The binder, a nanobody (VHH), covers a patch of strands and adjoining loops on the copper chaperone PCu(A)C from Sphingomonas. The structures here are modelled, and every change in binding is a computed estimate, not a measurement.

Target sequence: MRFFSLLALPLLATAAAPAQGPAVHVTGWARATVPGQTGSAAYLSIHNGQRTADRLLAVATPAAAKATIHTTSTAGGVVRMRAAGPLPVGAGQMVEMKPGGMHVMLTGLKAPLRVGQQLPLTLRFQRGGLVRTSVPISLEGGGGGHRH

Starting binder: EVQLQASGGGFVQPGGSLRLSCAASGYLFRYLDIGWFRQAPGKEREFVSAISGRGGSLTYYADSVKGRFTISRDNSKNTVYLQMNSLRAEDTATYYCAPGPDVAIIRPLGFYKYWGQGTQVTVSS

Modelled complex:
């Protein structure tokens, strides 16, 4: 008896993994700093691949004391910025942040953000839970999901 | 350390004009979002105007200067300009330039620590 067919089957325990359906996907970038800057901004692209709406409740990074979502509004040609509450992301929706608009404000930077580094981020979604990612630090946008 | 140098201040009569310059050496300056700020004696430093990096496609102004001041940049000279027209006595202040984290959220306090000496603008008859 040569056996062992037997064995091949254990591997099929892979059946335990089918629950990884579509999820929330996050890409983006963060602005590099020069000496003397103690704050910066990150610009995220958030795709809710879930079948239900979700809300981004919080953002965190070990690189800064605080990371908060801010929105802008224009009244009389003057742009005003304020902290946003939880950010809704509809089922299948893409929310995209851009310079001069919505962004993640980073305050109390622990060290300069340098071009070529990655900024680790943890996003907490109401339904999707914690999403851990990192985004490239650059002088201006681009970079997104593919590596250099 | 990168140091931004503000210059071009002076004495001018009400209704007059001045152009301020903000310059630094180094290639990074042209990528920075730059704000102008001013501080009168006994007052808090306040935002005046901001311009986005590279071609300066986004510009912002405080209500008190909108329509009178124009911000621009010339990356070949690593310089940001503030053209100040129709000057008033209340524009009298020391003017500073500084980088910010985003052109829409440039705030004078808490984001930059190397303010330098600034340049004095005095509007008086």
């Amino acid at each position: 008896m040569r056996f062992f067919s037997l064995l091949a089957l254990p591997l099929l325990a892979t059946a335990a993994a089918p629950a990884q359906g579509p999820a929330v996907h996050v890409t983006g970038w963060a602005r590099a700093t020069v000496p003397g800057q103690t704050g910066s901004a990150a610009y995220l692209s958030i795709h809710n691949g879930q079948r239900t709406a979700d809300r981004l409740l919080a953002v965190a990074t070990p690189a800064a004391a605080k990371a908060t979502i801010h929105t802008t509004s224009t009244a009389g040609g003057v742009v005003r910025m304020r902290a946003a509450g939880p950010l809704p992301v509809g089922a299948g929706q893409m929310v995209e942040m851009k310079p001069g608009g919505m962004h993640v404000m980073l305050t109390g930077l622990k060290a300069p953000l340098r071009v070529g580094q990655q900024l680790p981020l943890t996003l907490r979604f109401q339904r999707g839970g914690l999403v851990r990612t990192s985004v490239p630090i650059s002088l201006e946008g681009g970079g997104g999901g593919h590596r250099h | 350390e990168v140091q931004l140098q503000a210059s071009g201040g002076g004495f001018v009569q009400p209704g007059g004009s001045l152009r301020l310059s903000c310059a630094a050496s180094g290639y990074l300056f042209r990528y920075l979002d730059i704000g102008w700020f001013r501080q009168a004696p006994g007052k808090e430093r306040e935002f005046v105007s901001a311009i986005s990096g590279r071609g300066g496609s986004l510009t912002y102004y405080a209500d008190s200067v909108k329509g009178r001041f124009t911000i621009s940049r010339d990356n070949s000279k690593n310089t940001v300009y503030l053209q100040m027209n129709s000057l008033r006595a209340e524009d009298t202040a020391t003017y500073y330039c500084a980088p910010g984290p985003d052109v829409a959220i440039i705030r004078p306090l808490g984001f930059y620590k190397y303010w330098g000496q600034g340049t004095q603008v005095t509007v008086s008859s």

Residues are numbered sequentially along each chain, not by an antibody scheme. Each candidate makes one replacement in the incumbent, the best design so far.

The first candidate is D102P in CDR3. The aspartate rests against target Y43 and hydrogen-bonds to it and to the backbone of target G100. D102P leaves the predicted hold on the target looser than the incumbent's. Proline only grazes target M81, and binder P101 loses its backbone bond to target R31. The missing polar links probably outweigh some new packing nearby.

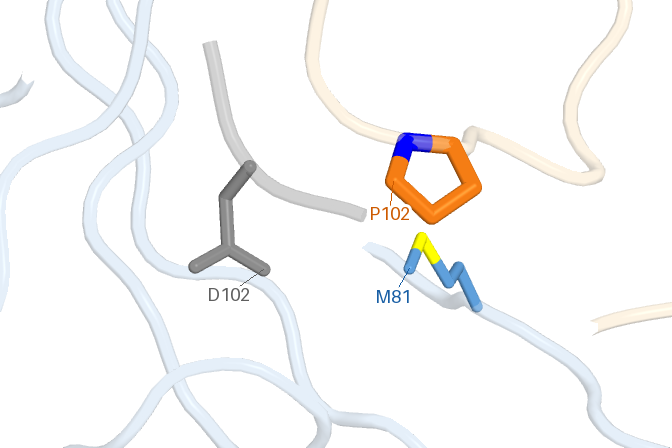
D102P near target M81, with the old binder laid onto the new pose, the old side chain gray, the new one orange and the target blue. Here and below, any dashes link polar atoms that lie close in one sampled model; a bond that most other predictions lack is treated as absent in the text.

R54Y replaces a CDR2 arginine that lies against target E140 and forms a salt bridge with it. This mutant is classed as affinity-reducing in the prediction. Tyrosine still touches E140 but is uncharged, which suggests that the charge pairing is what counts.

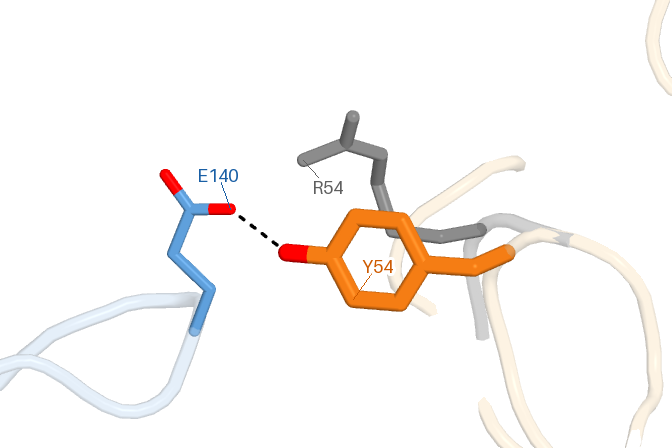
R54Y beside target E140.

L32W enlarges a CDR1 leucine that sits on target V34. Predicted binding with L32W holds. Tryptophan keeps that contact while others are gained and lost around the interface, so the extra bulk appears to fit without adding anything.

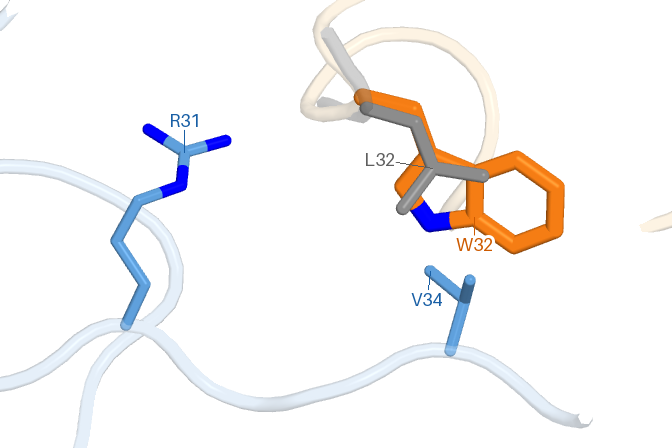
L32W with target R31 and V34.

P101L alters a CDR3 proline that touches target S40 and hydrogen-bonds through its backbone to target R31. The modelled grip is weaker than the incumbent's. Leucine keeps both interactions and also reaches target G39, so the contacts do not explain the drop. Proline's rigid ring may help set the loop's shape.

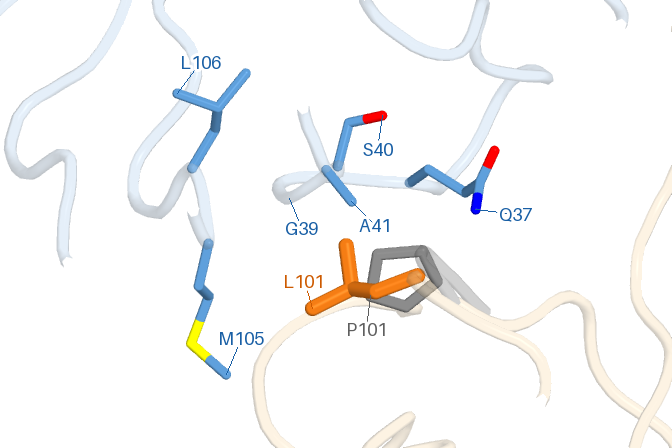
P101L among target Q37, G39, S40, A41, M105 and L106.

L58W changes a CDR2 leucine that just brushes target P99 and G100. The prediction puts this mutant among the affinity-reducing ones. Tryptophan grazes only target P99; a broad, stiff ring may sit poorly against this loop, though the contacts say little.

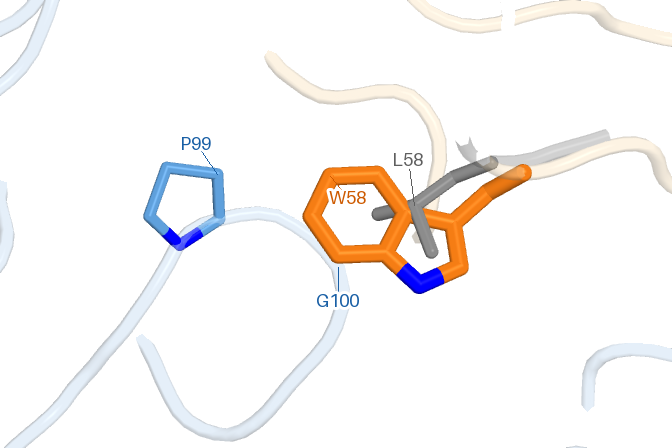
L58W near target P99 and G100.

D102G removes the CDR3 side chain that bonds to target Y43 and G100. Binding with D102G is predicted to worsen. Glycine makes neither bond and scarcely meets Y43. Since the neighbours keep their contacts this time, the aspartate's own interactions are the likely loss.

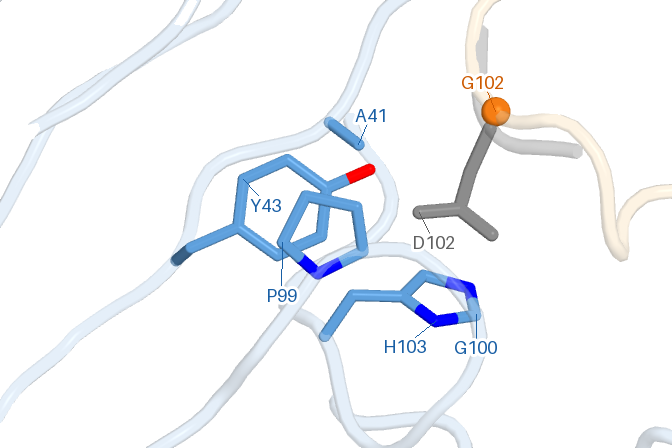
D102G with target A41, Y43, P99, G100 and H103.

Y114F takes the hydroxyl off a CDR3 tyrosine lying against target P35 and G36. It leaves the computed hold about as it was. Phenylalanine covers the same residues, so the ring seems to be enough.

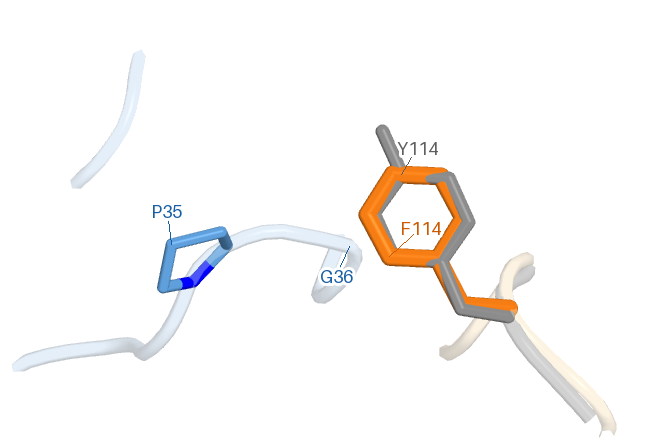
Y114F against target P35 and G36.

R107G removes a CDR3 arginine that has no consistent contact with the target. The mutant's predicted class is affinity-neutral. Glycine makes no lasting contact either, as expected of a side chain position that contributes little to the interface.

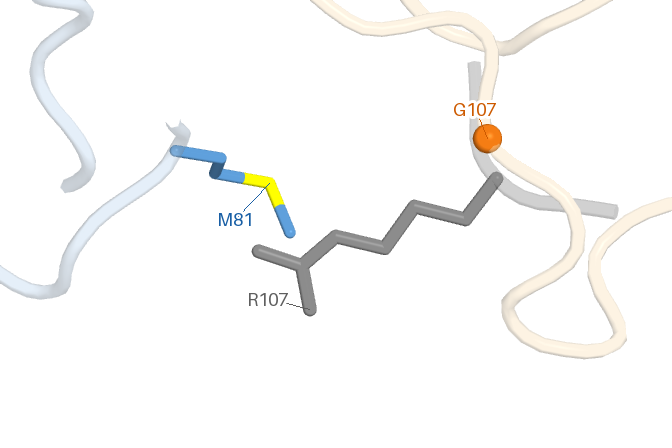
R107G near target M81.

Y112P replaces a CDR3 tyrosine that rests on target G36 and Q37. Modelled binding with Y112P worsens sharply. Proline has no stable contact with the target, and binder G110 and F111 lose their backbone hydrogen bonds to target T38. Proline restricts the backbone and lacks an amide hydrogen, so it probably distorts this stretch as well as removing the aromatic packing.

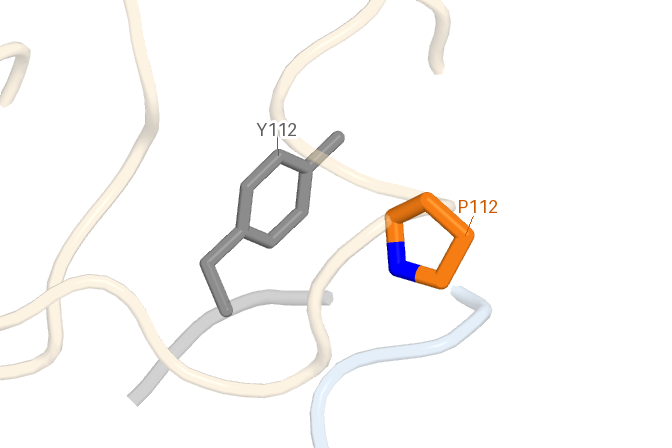
Y112P, with the old binder laid onto the new pose and no target residue close enough to draw.

D102T puts a shorter-reaching, uncharged polar group in place of the CDR3 aspartate bonded to target Y43 and G100. The predicted hold is looser than the incumbent's. Threonine only skims Y43, and the backbone bond from binder P101 to target R31 disappears. Like proline and glycine, it reproduces neither of the aspartate's hydrogen bonds, suggesting that the site needs the carboxylate's geometry or charge.

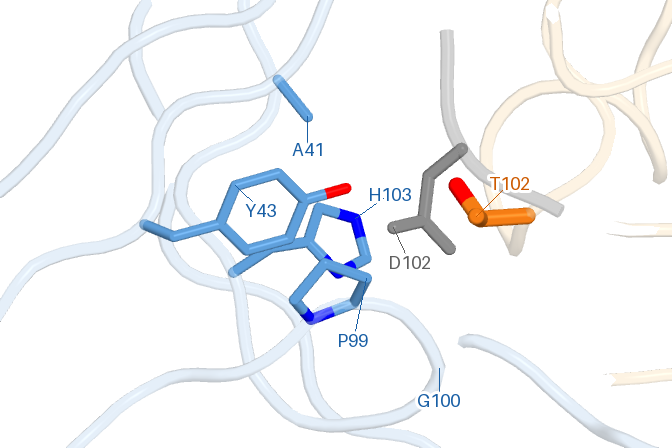
D102T with target A41, Y43, P99, G100 and H103.

L28I reshapes a CDR1 leucine nestled against target V34 and L139. The prediction classes this mutant as affinity-enhancing, and it becomes the incumbent. Isoleucine touches the same residues, so the contacts give no reason for the gain. Its branch closer to the backbone may fit this hydrophobic patch more snugly.

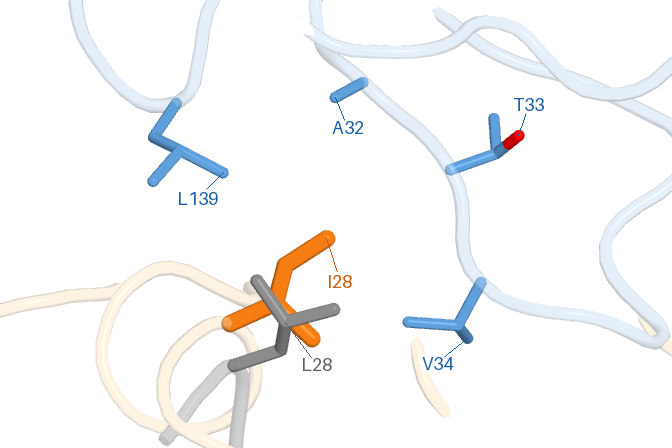
L28I with target A32, T33, V34 and L139.

G100L, made on the L28I design, adds a side chain to a binder CDR3 glycine that lightly touches target Q37. Predicted binding with G100L improves, and the incumbent now carries L28I/G100L. The leucine itself only grazes target R31 and Q37. However, binder P99 now meets target V34, binder P101 meets target G39, and binder F111 gains a backbone-to-backbone hydrogen bond with G39. The benefit is plausibly indirect, with a less flexible residue settling the loop.

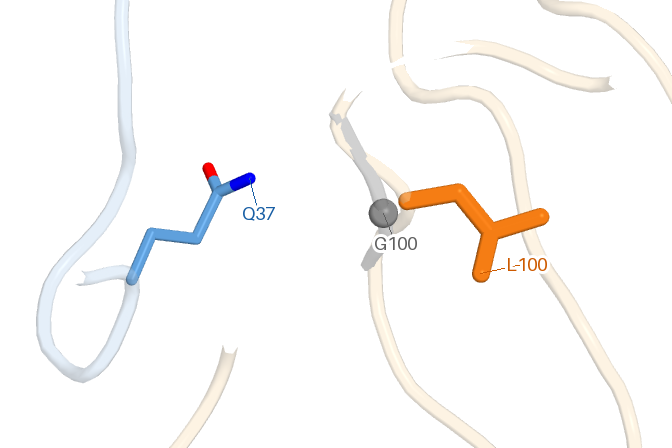
Binder G100L near target Q37.

P99N changes the binder's CDR3 proline that lies against target V34 and Q37. It leaves the computed grip looser than the incumbent's. Asparagine keeps the V34 contact and hydrogen-bonds to Q37, and the binder's framework gains contacts elsewhere. Yet binder V2 and I28 come off V34, and binder F111 loses its bond to target G39. The proline probably helps keep these parts aligned.

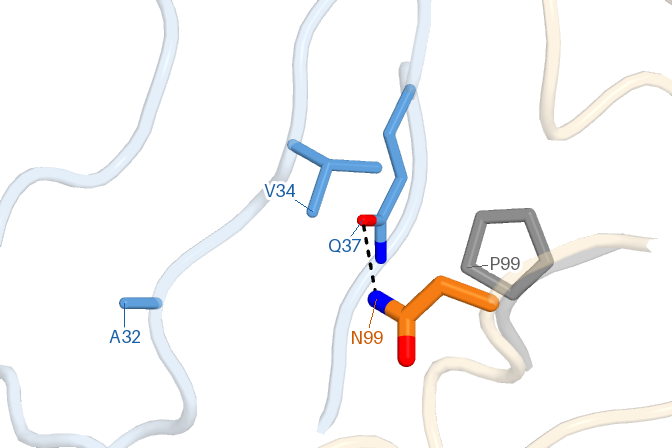
Binder P99N with target A32, V34 and Q37.

P101V replaces the CDR3 proline that now touches target G39 and S40 and bonds through its backbone to target R31. This mutant is predicted to be affinity-reducing. Valine keeps those interactions and adds target A41, but the bond between binder F111 and target G39 goes. As with leucine, wider contact does not pay, which again points to the ring shaping the loop.

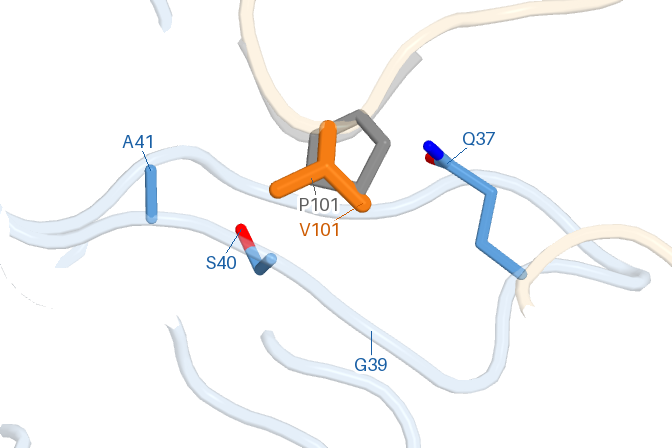
P101V among target Q37, G39, S40 and A41.

L58M varies the CDR2 leucine at the fringe of target P99 and G100. Computed binding with L58M holds, and the incumbent stays. Methionine settles against both residues, and binder R54 lies closer against target E140, to no clear benefit. A flexible chain seems to be tolerated here where tryptophan's ring is not.

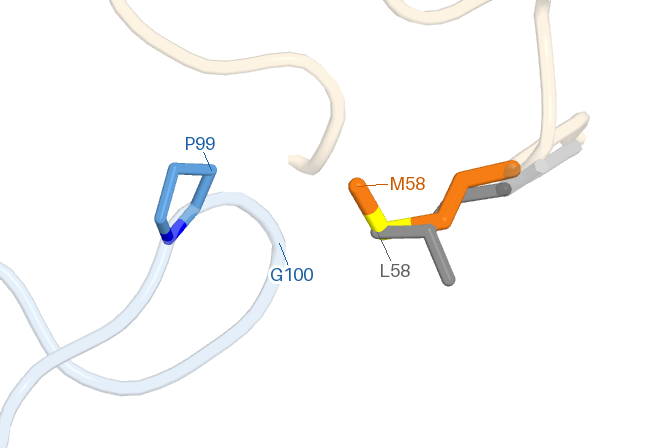
L58M against target P99 and G100.

The best design overall is L28I/G100L. It is predicted to bind far better than the starting nanobody, and its interface is modelled with confidence.

Final binder: EVQLQASGGGFVQPGGSLRLSCAASGYIFRYLDIGWFRQAPGKEREFVSAISGRGGSLTYYADSVKGRFTISRDNSKNTVYLQMNSLRAEDTATYYCAPLPDVAIIRPLGFYKYWGQGTQVTVSS

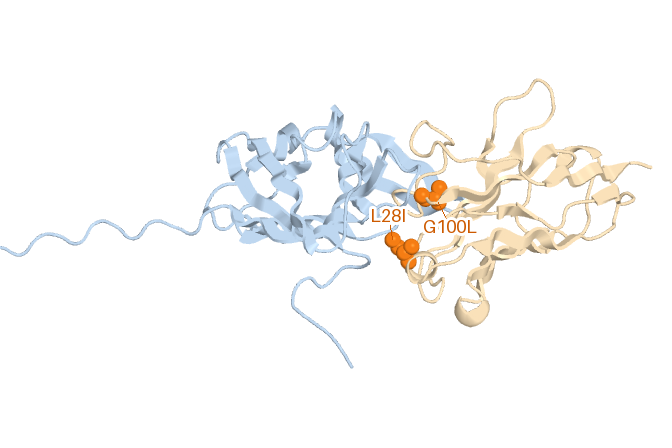
The whole final complex, with the target pale blue, the binder pale orange and the replaced side chains at binder positions 28 and 100 as orange spheres.

Against this target, the predictions favor a CDR3 that follows the stretch from target P35 to S40, with backbone hydrogen bonds from binder G110, F111 and K113 and aromatic rings at binder positions 112 and 114. Tyrosine and phenylalanine serve equally at 114. The loop does best with prolines at binder positions 99 and 101 and leucine, in place of glycine, between them.

The favored polar anchors are binder D102, bonded to target Y43 and the backbone of target G100, and binder R54, paired with target E140. Hydrophobic side chains suit target V34 and L139, with isoleucine preferred over leucine at binder position 28. Binder D33 also pairs with target R31, and binder I105 and F111 cover target M105, though no candidate tests these positions.

Binder positions 32 and 107 tolerate the changes tried, and 58 accepts leucine or methionine. The predictions argue against proline at 112, tryptophan at 58, giving up either polar anchor, and trading a CDR3 proline for a side chain that merely adds contacts.